# Fitting a minibinder to a DUF4440 protein

The surface this binder covers is built mostly from β-strands, where aliphatic and aromatic side chains form a hydrophobic patch bordered by polar loops. It belongs to a DUF4440 domain-containing protein from Pristionchus.

Target sequence: MADQYAPIFEAIVKKNLAAFAAGDVAGAAEMYDEQAVVVDKKQAKSYFGTDEIKQMIEGFLKLGKVEFKNMRKEFYGVGDTGFLVDSDFEMTFSENGVAMKGSTQHLYYKKGDQWKCVYEGFEMQ

The 75-residue starting binder: MKEIDLEELVKNPDKVLEEIEKILDESNGKLKFIFEDKNGLRLELVVGPDKKSKEKFIRFLKALIEILEEEIKSQ

Modelled complex:
């Protein structure tokens, strides 16, 4: 039942990671709705909307190439056109070899023929 | 920290938004909101004390309400 969302999420992540690898800030931000929020829970900071989310992405790109891996992934339906992902991740920066682990929660909804992230909350360990 | 029932936000948006705006008006620092439903969904947001942060937060909540209302209607 919840497994129907895994391919959707994997496609979104694949496209997002390709944009990061290309240094494409606008491309990396395409997964987010224009009114989305991304919350850095450890730093108690919220990035509201496309402009702030792009600034966040620019910050990550300054750390070098980013490799991101979802380890545990749990999916929950939200009505007929939305889903939540609860995931553990590992993020690695190729320039300095730094690896960071954490948890993230993404809320997606379908807008027309596209899935958009409207909320992301992550916590680095 | 303010805990908000996500189902109540969707069911009575004008009332809950008014309550949230009062909390924002009374605050002069960062605020953490937790939006939670009965199924264990738990959305955490932090809102800065500046006017722009508060306006963007309310704009986000209105967008979220519209999304969740449409989900309910489509059932």
């Amino acid at each position: 039942m919840a497994d129907q969302y895994a391919p959707i999420f994997e496609a979104i992540v694949k496209k997002n990671l390709a944009a990061f690898a290309a240094g494409d800030v606008a491309g990396a931000a395409e997964m987010y709705d224009e009114q989305a929020v991304v919350v850095d829970k450890k730093q108690a900071k919220s990035y509201f909307g496309t402009d702030e989310i792009k600034q966040m992405i620019e910050g990550f790109l300054k750390l070098g190439k980013v490799e991101f891996k979802n380890m545990r992934k749990e999916f929950y339906g939200v009505g007929d056109t939305g889903f939540l992902v609860d995931s553990d991740f590992e993020m690695t920066f190729s320039e300095n070899g730094v690896a960071m682990k954490g948890s993230t929660q993404h809320l997606y909804y379908k807008k027309g023929d596209q899935w958009k992230c409207v909320y992301e909350g992550f916590e680095m360990q | 920290m303010k805990e908000i029932d996500l189902e109540e936000l969707v069911k009575n948006p004008d009332k809950v938004l008014e309550e949230i705006e009062k909390i924002l008006d009374e605050s002069n620092g960062k605020l953490k909101f937790i939006f939670e439903d009965k199924n264990g969904l738990r959305l955490e947001l932090v809102v800065g004390p500046d006017k722009k942060s508060k306006e963007k937060f309310i704009r986000f909540l209105k967008a979220l309400i519209e999304i969740l209302e449409e989900e309910i209607k489509s059932q």

The binder's third strand makes backbone hydrogen bonds to target Ser46, Gln105 and Tyr119. Its third helix lies across target Phe48, Val37, Tyr109 and Val118 and reaches the loop around Gly79. Every structure and outcome here comes from a computer's prediction of the complex, and none from measurement. The starting design is the first running best.

## 1. L43T and E71H

What happens with L43T in the third strand and E71H in the third helix? The modelled interaction gets far weaker, and the binder has no reliable placement. Binder Leu43 had rested against target Tyr119, while Glu71 had hydrogen-bonded to the target loop at Asp80 and Thr81. Threonine offers less hydrophobic surface and histidine may not reproduce those bonds, so either could be responsible.

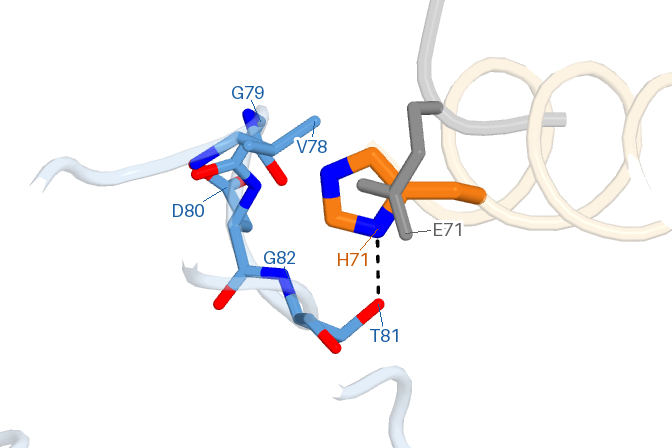
E71H beside target residues Val78 to Gly82, with the old side chain gray, the new one orange and the target's residues blue. Dashes in these pictures mark polar contacts in a single prediction; only those that persist from model to model count as bonds in the text.

## 2. L43Y and K56V

How does L43Y in the strand fare alongside K56V in the helix? This candidate is predicted to bind far worse, and its position on the target is uncertain. Valine cannot keep the salt bridge from binder Lys56 to target Glu52, and tyrosine may be too bulky where leucine met target Tyr119. The two effects cannot be separated.

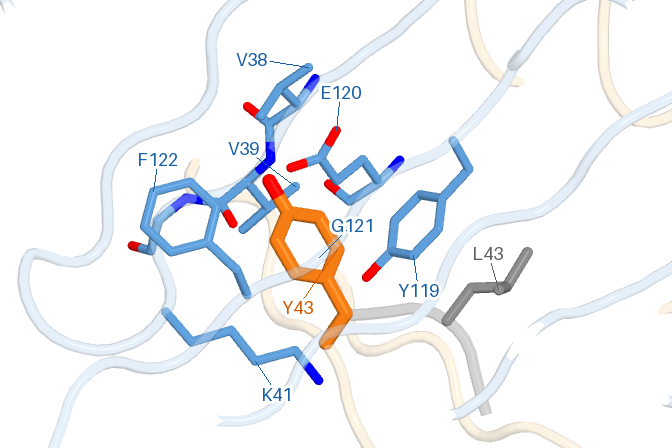
L43Y, laid onto the earlier design's pose, near target Val38 to Lys41 and Tyr119 to Phe122.

## 3. V46Q

Does V46Q, a polar substitution in the third strand, make a difference? Hardly: it scores level with the running best and is not kept. Like valine, glutamine touches target Ala44 and bonds through its backbone to target Ser46, a link that needs no particular side chain. Elsewhere, binder Phe60 gains target Val118, while binder Leu45 loses target Tyr119.

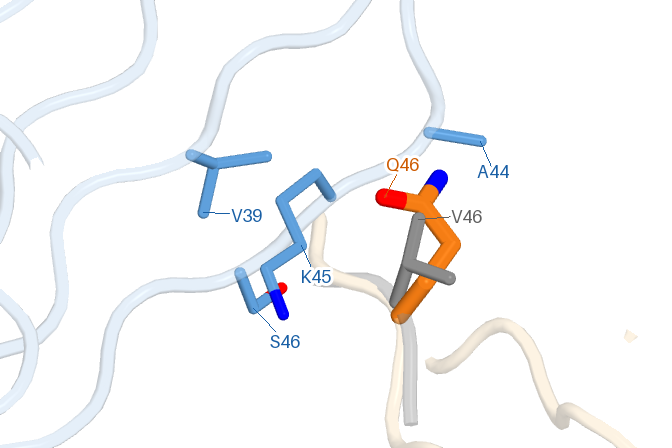
V46Q with target Val39, Ala44, Lys45 and Ser46.

## 4. F57D

What about F57D in the third helix? The result is a far poorer predicted binder, with no dependable docking. Binder Phe57 had leaned on target Phe48. Aspartate removes that aromatic contact and brings a charge to a hydrophobic surface, where shedding its water is probably costly.

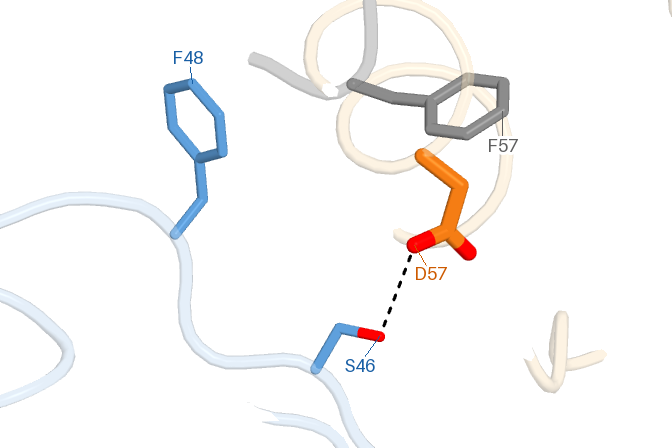
F57D with target Ser46 and Phe48.

## 5. E44D and I67G

Suppose two side chains shrink, through E44D in the strand and I67G in the helix: what follows? Predicted binding is worse. Asp44 keeps glutamate's contact with target Lys41 and its backbone bond to Tyr119. Gly67, however, only grazes target Tyr109, where isoleucine covered both Tyr109 and Val118, and binder Leu45 loses its hydrophobic contacts too. Glycine is the likelier cause, though it is not tested alone.

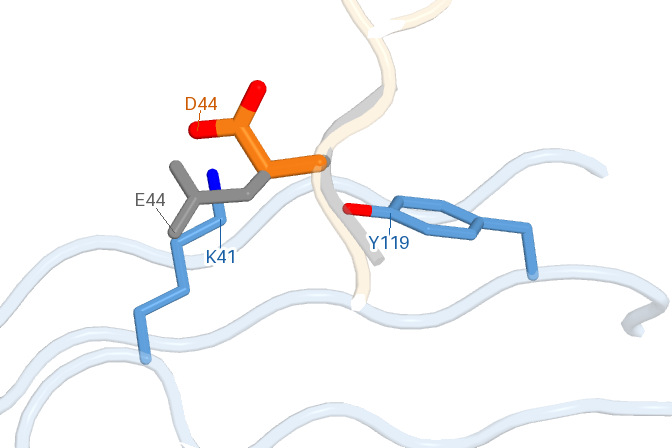
E44D with target Lys41 and Tyr119.

## 6. L43I and E44K

How do the strand neighbours L43I and E44K do together? They score far below the running best, leaving no trustworthy arrangement to inspect. Lysine puts a positive charge where glutamate lay against target Lys41, and isoleucine branches differently from the leucine that met target Tyr119. Repulsion, altered shape or both may contribute.

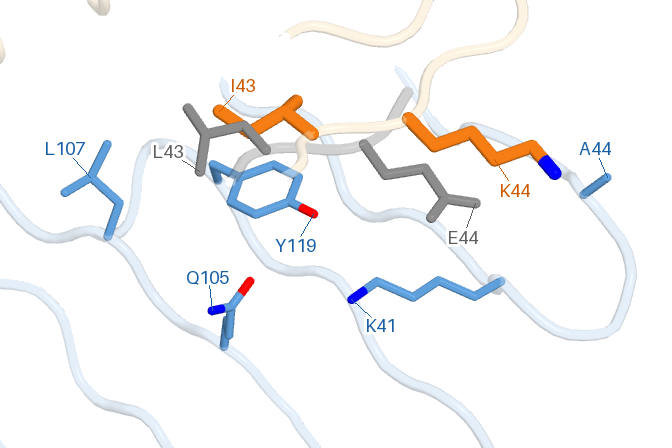
E44K and L43I among target Lys41, Ala44, Gln105, Leu107 and Tyr119.

## 7. K32L

What does K32L do in the binder's second strand? It makes the modelled interaction far weaker, and the binder can no longer be placed with confidence. Lys32 had no consistent contact with the target, so the contacts do not explain this result.

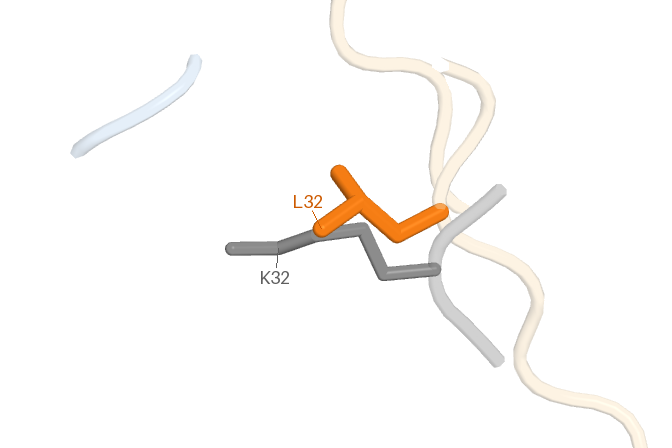
K32L, laid onto the earlier design's pose, with no target residue close enough to draw.

## 8. F57N and F60S

Where do F57N and F60S, both in the third helix, leave the design? It is predicted to bind far worse. Both phenylalanines had pressed on target Phe48. Their replacements hydrogen-bond to target Ser46 instead, although Ser60 still touches Val37. The binder shifts, its Glu44 gaining a salt bridge to target Lys41 and its Leu45 leaving target Val37 and Phe48. The new polar bonds apparently cannot repay the lost hydrophobic packing.

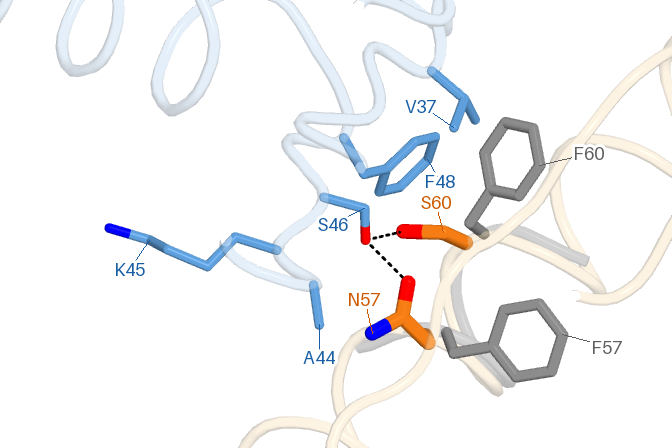
F60S and F57N, with the old binder laid onto the new pose, near target Val37, Ser46 and Phe48.

## 9. V46E

And V46E, back in the third strand? This is a far poorer predicted binder, without a credible pose. Valine had touched target Ala44 and bonded through its backbone to Ser46. Since the similarly sized glutamine is tolerated here, the negative charge is the probable trouble.

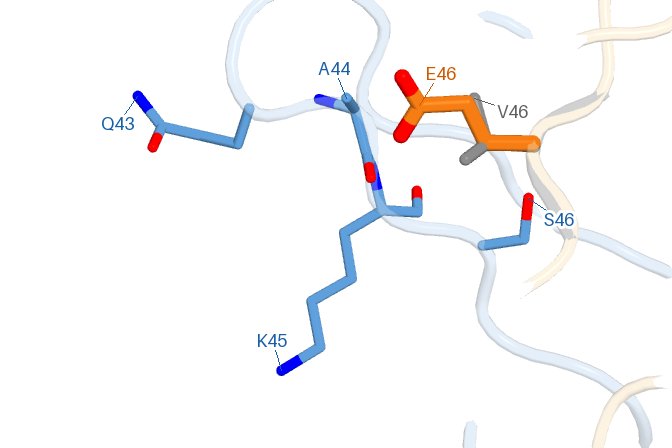
V46E, laid onto the earlier design's pose, beside target Gln43 to Ser46.

## 10. R59E and F60Y

Do R59E and F60Y in the helix move the prediction? It stays about the same, so neither is kept. Tyr60 preserves phenylalanine's contacts with target Val37 and Phe48, adds Ala36 and hydrogen-bonds to the backbone of Val118. Meanwhile Glu59 only brushes target Gln35, on which arginine had rested, and binder Glu71 packs less against target Thr81. Gains and losses may cancel, or all may be small.

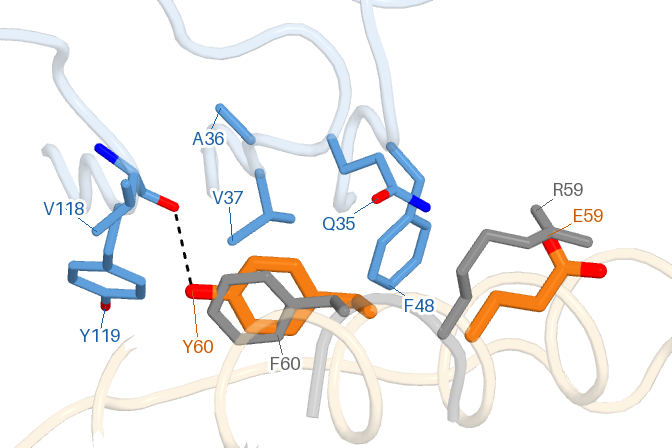
F60Y and R59E with target Gln35, Ala36, Val37, Phe48 and Val118.

## 11. L45F

What comes of L45F, a larger hydrophobic residue in the third strand? The modelled interaction gets weaker. Leucine had reached target Val37, Phe48 and Tyr119, whereas phenylalanine keeps Val37 and Tyr119 but misses Phe48. A rigid ring seems to fit this space less well.

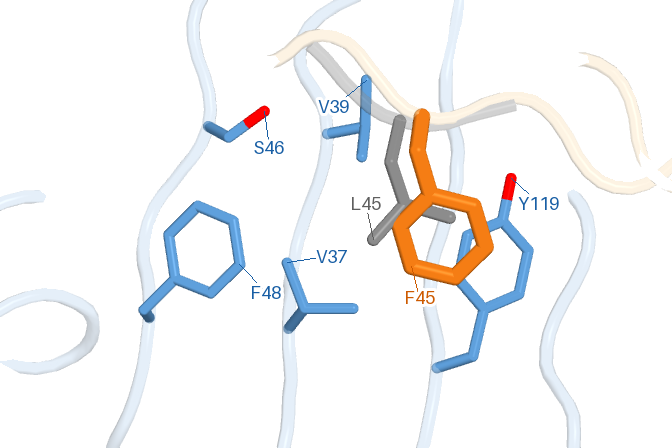
L45F among target Val37, Val39, Ser46, Phe48 and Tyr119.

## 12. E44I

How does the strand respond to E44I? The candidate scores below the running best, still the starting design. Isoleucine retains both the contact with target Lys41 and the backbone bond to Tyr119, so the contacts alone give no reason. Plausibly, a negative charge is useful beside that lysine.

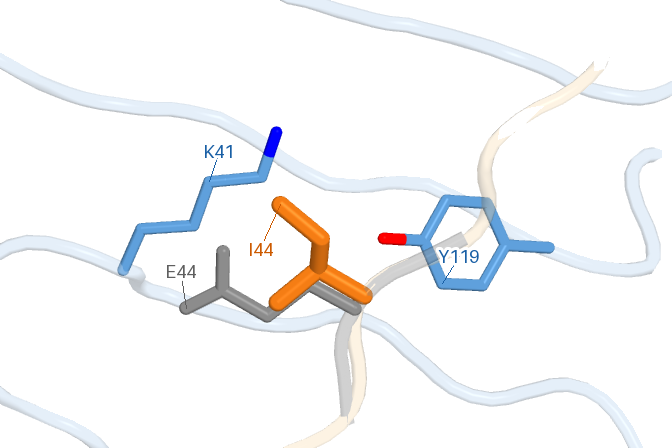
E44I with target Lys41 and Tyr119.

## 13. L45V

What comes of L45V, a smaller hydrophobic residue in the third strand? It is predicted to bind far better and becomes the running best. Valine meets target Val37, Phe48 and Tyr119 just as leucine did, and binder Phe60 now reaches target Val118. That added contact also appears with V46Q, to no benefit, so it is unlikely to be the whole explanation. Valine favors strand geometry, and its compactness may let the surfaces settle together, which would fit phenylalanine's poorer showing.

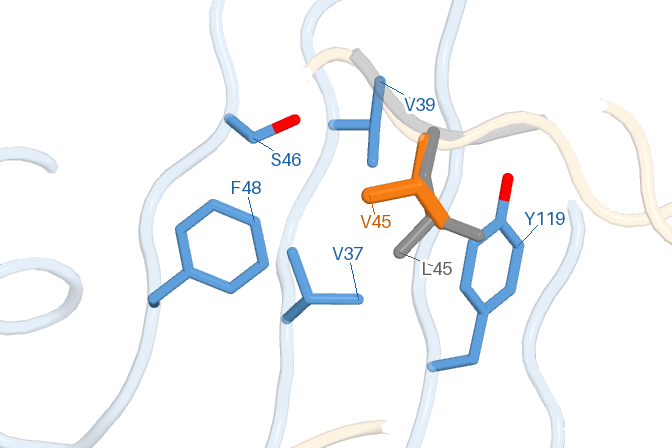
L45V among target Val37, Val39, Ser46, Phe48 and Tyr119.

## 14. A63F and E71Y

With Val45 in place, what do A63F and E71Y do in the helix? The modelled interaction gets stronger, and both join the running best. Ala63 had touched only target Gln35, while Phe63 also spans Asp33, Tyr109 and Val118. Tyr71 stays against target Val78 and Gly79 but gives up glutamate's hydrogen bonds to Asp80 and Thr81.

Elsewhere, binder Val45, Arg59 and Phe60 lose target Val37, Gln35 and Val118, respectively. The wider coverage by Phe63 may outweigh these losses, but the improvement can be assigned only to the pair.

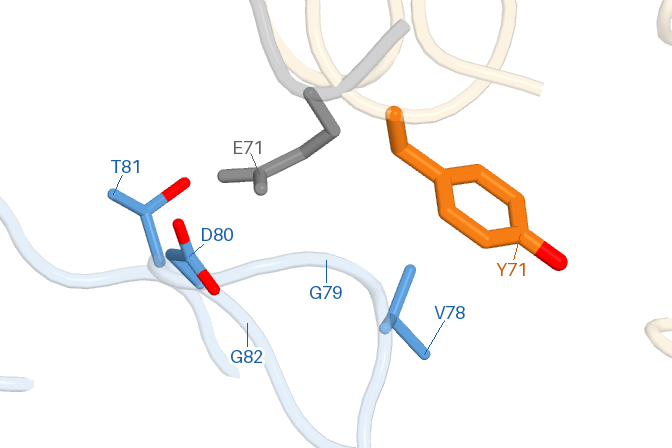
E71Y beside target residues Val78 to Gly82.

## 15. F60Y and L64M

How does this helix take F60Y with L64M? Predicted binding is essentially unchanged, and the running best stands. Tyr60 again adds target Ala36 and a bond to the Val118 backbone, but binder Phe63 loses target Tyr109. Binder Leu64 had only skimmed target Leu107, and methionine finds no lasting contact, so there seems to be little at stake at that position.

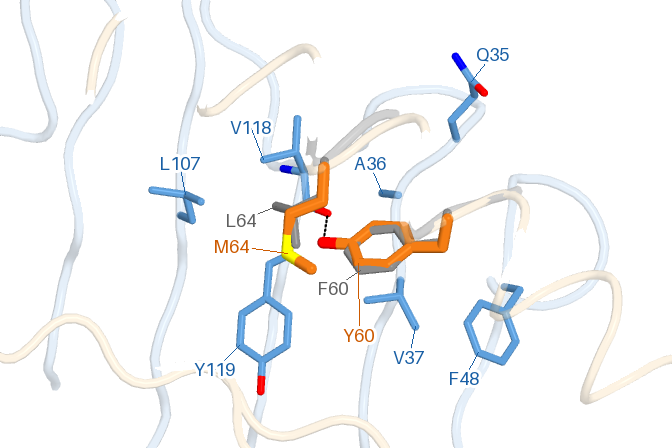
F60Y and L64M with target Ala36, Val37, Phe48, Leu107 and Val118.

## 16. K32L and F60Y

What if K32L in the second strand accompanies F60Y in the helix? The pair scores about even with the running best and is not carried forward. Position 32 stays clear of the target, Tyr60 makes the same additions as before, and binder Phe63 again loses target Tyr109. The large penalty for K32L on the starting design does not recur, perhaps because the revised interface is more tolerant. A substitution's effect can depend on the sequence around it.

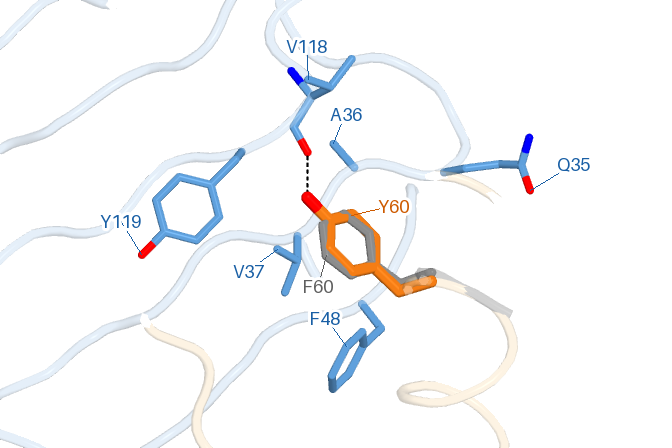
F60Y with target Gln35, Ala36, Val37, Phe48, Val118 and Tyr119.

## What this target wants from a binder

The best design carries L45V, A63F and E71Y. It is predicted to bind far better than the start, with a confidently modelled interface.

Final sequence: MKEIDLEELVKNPDKVLEEIEKILDESNGKLKFIFEDKNGLRLEVVVGPDKKSKEKFIRFLKFLIEILEEYIKSQ

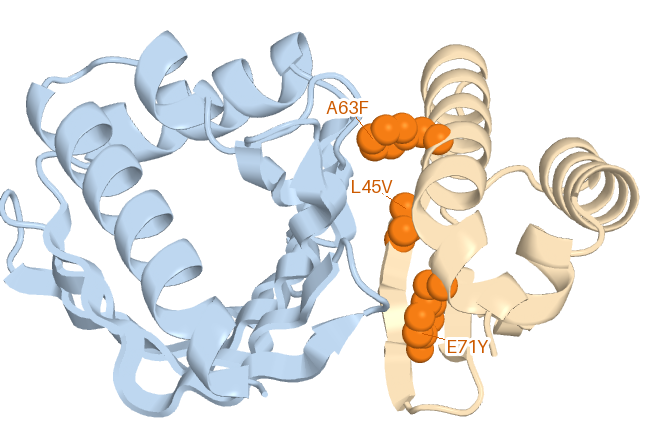
The whole final complex, with the target pale blue, the binder pale orange and the side chains from L45V, A63F and E71Y as orange spheres.

The predictions favor a strand held by backbone hydrogen bonds from binder positions 42, 44 and 46. Along it, they prefer compact valine at 45, facing target Phe48, glutamate at 44, beside target Lys41, and an uncharged residue at 46. Leucine is the safest choice at 43, though its replacements appear only in pairs.

On the helix, they favor aromatic rings at 57 and 60 against target Phe48, with tyrosine at 60 offering no clear advantage. Phe63 and Tyr71 help as a pair, while Ile67 covers target Tyr109 and Val118, and Lys56 retains its salt bridge to target Glu52.

They disfavor small polar or charged replacements for the central rings, a bulky ring at 45 and a negative charge at 46. In these models, extra hydrogen bonds count for less than well-fitted hydrophobic side chains.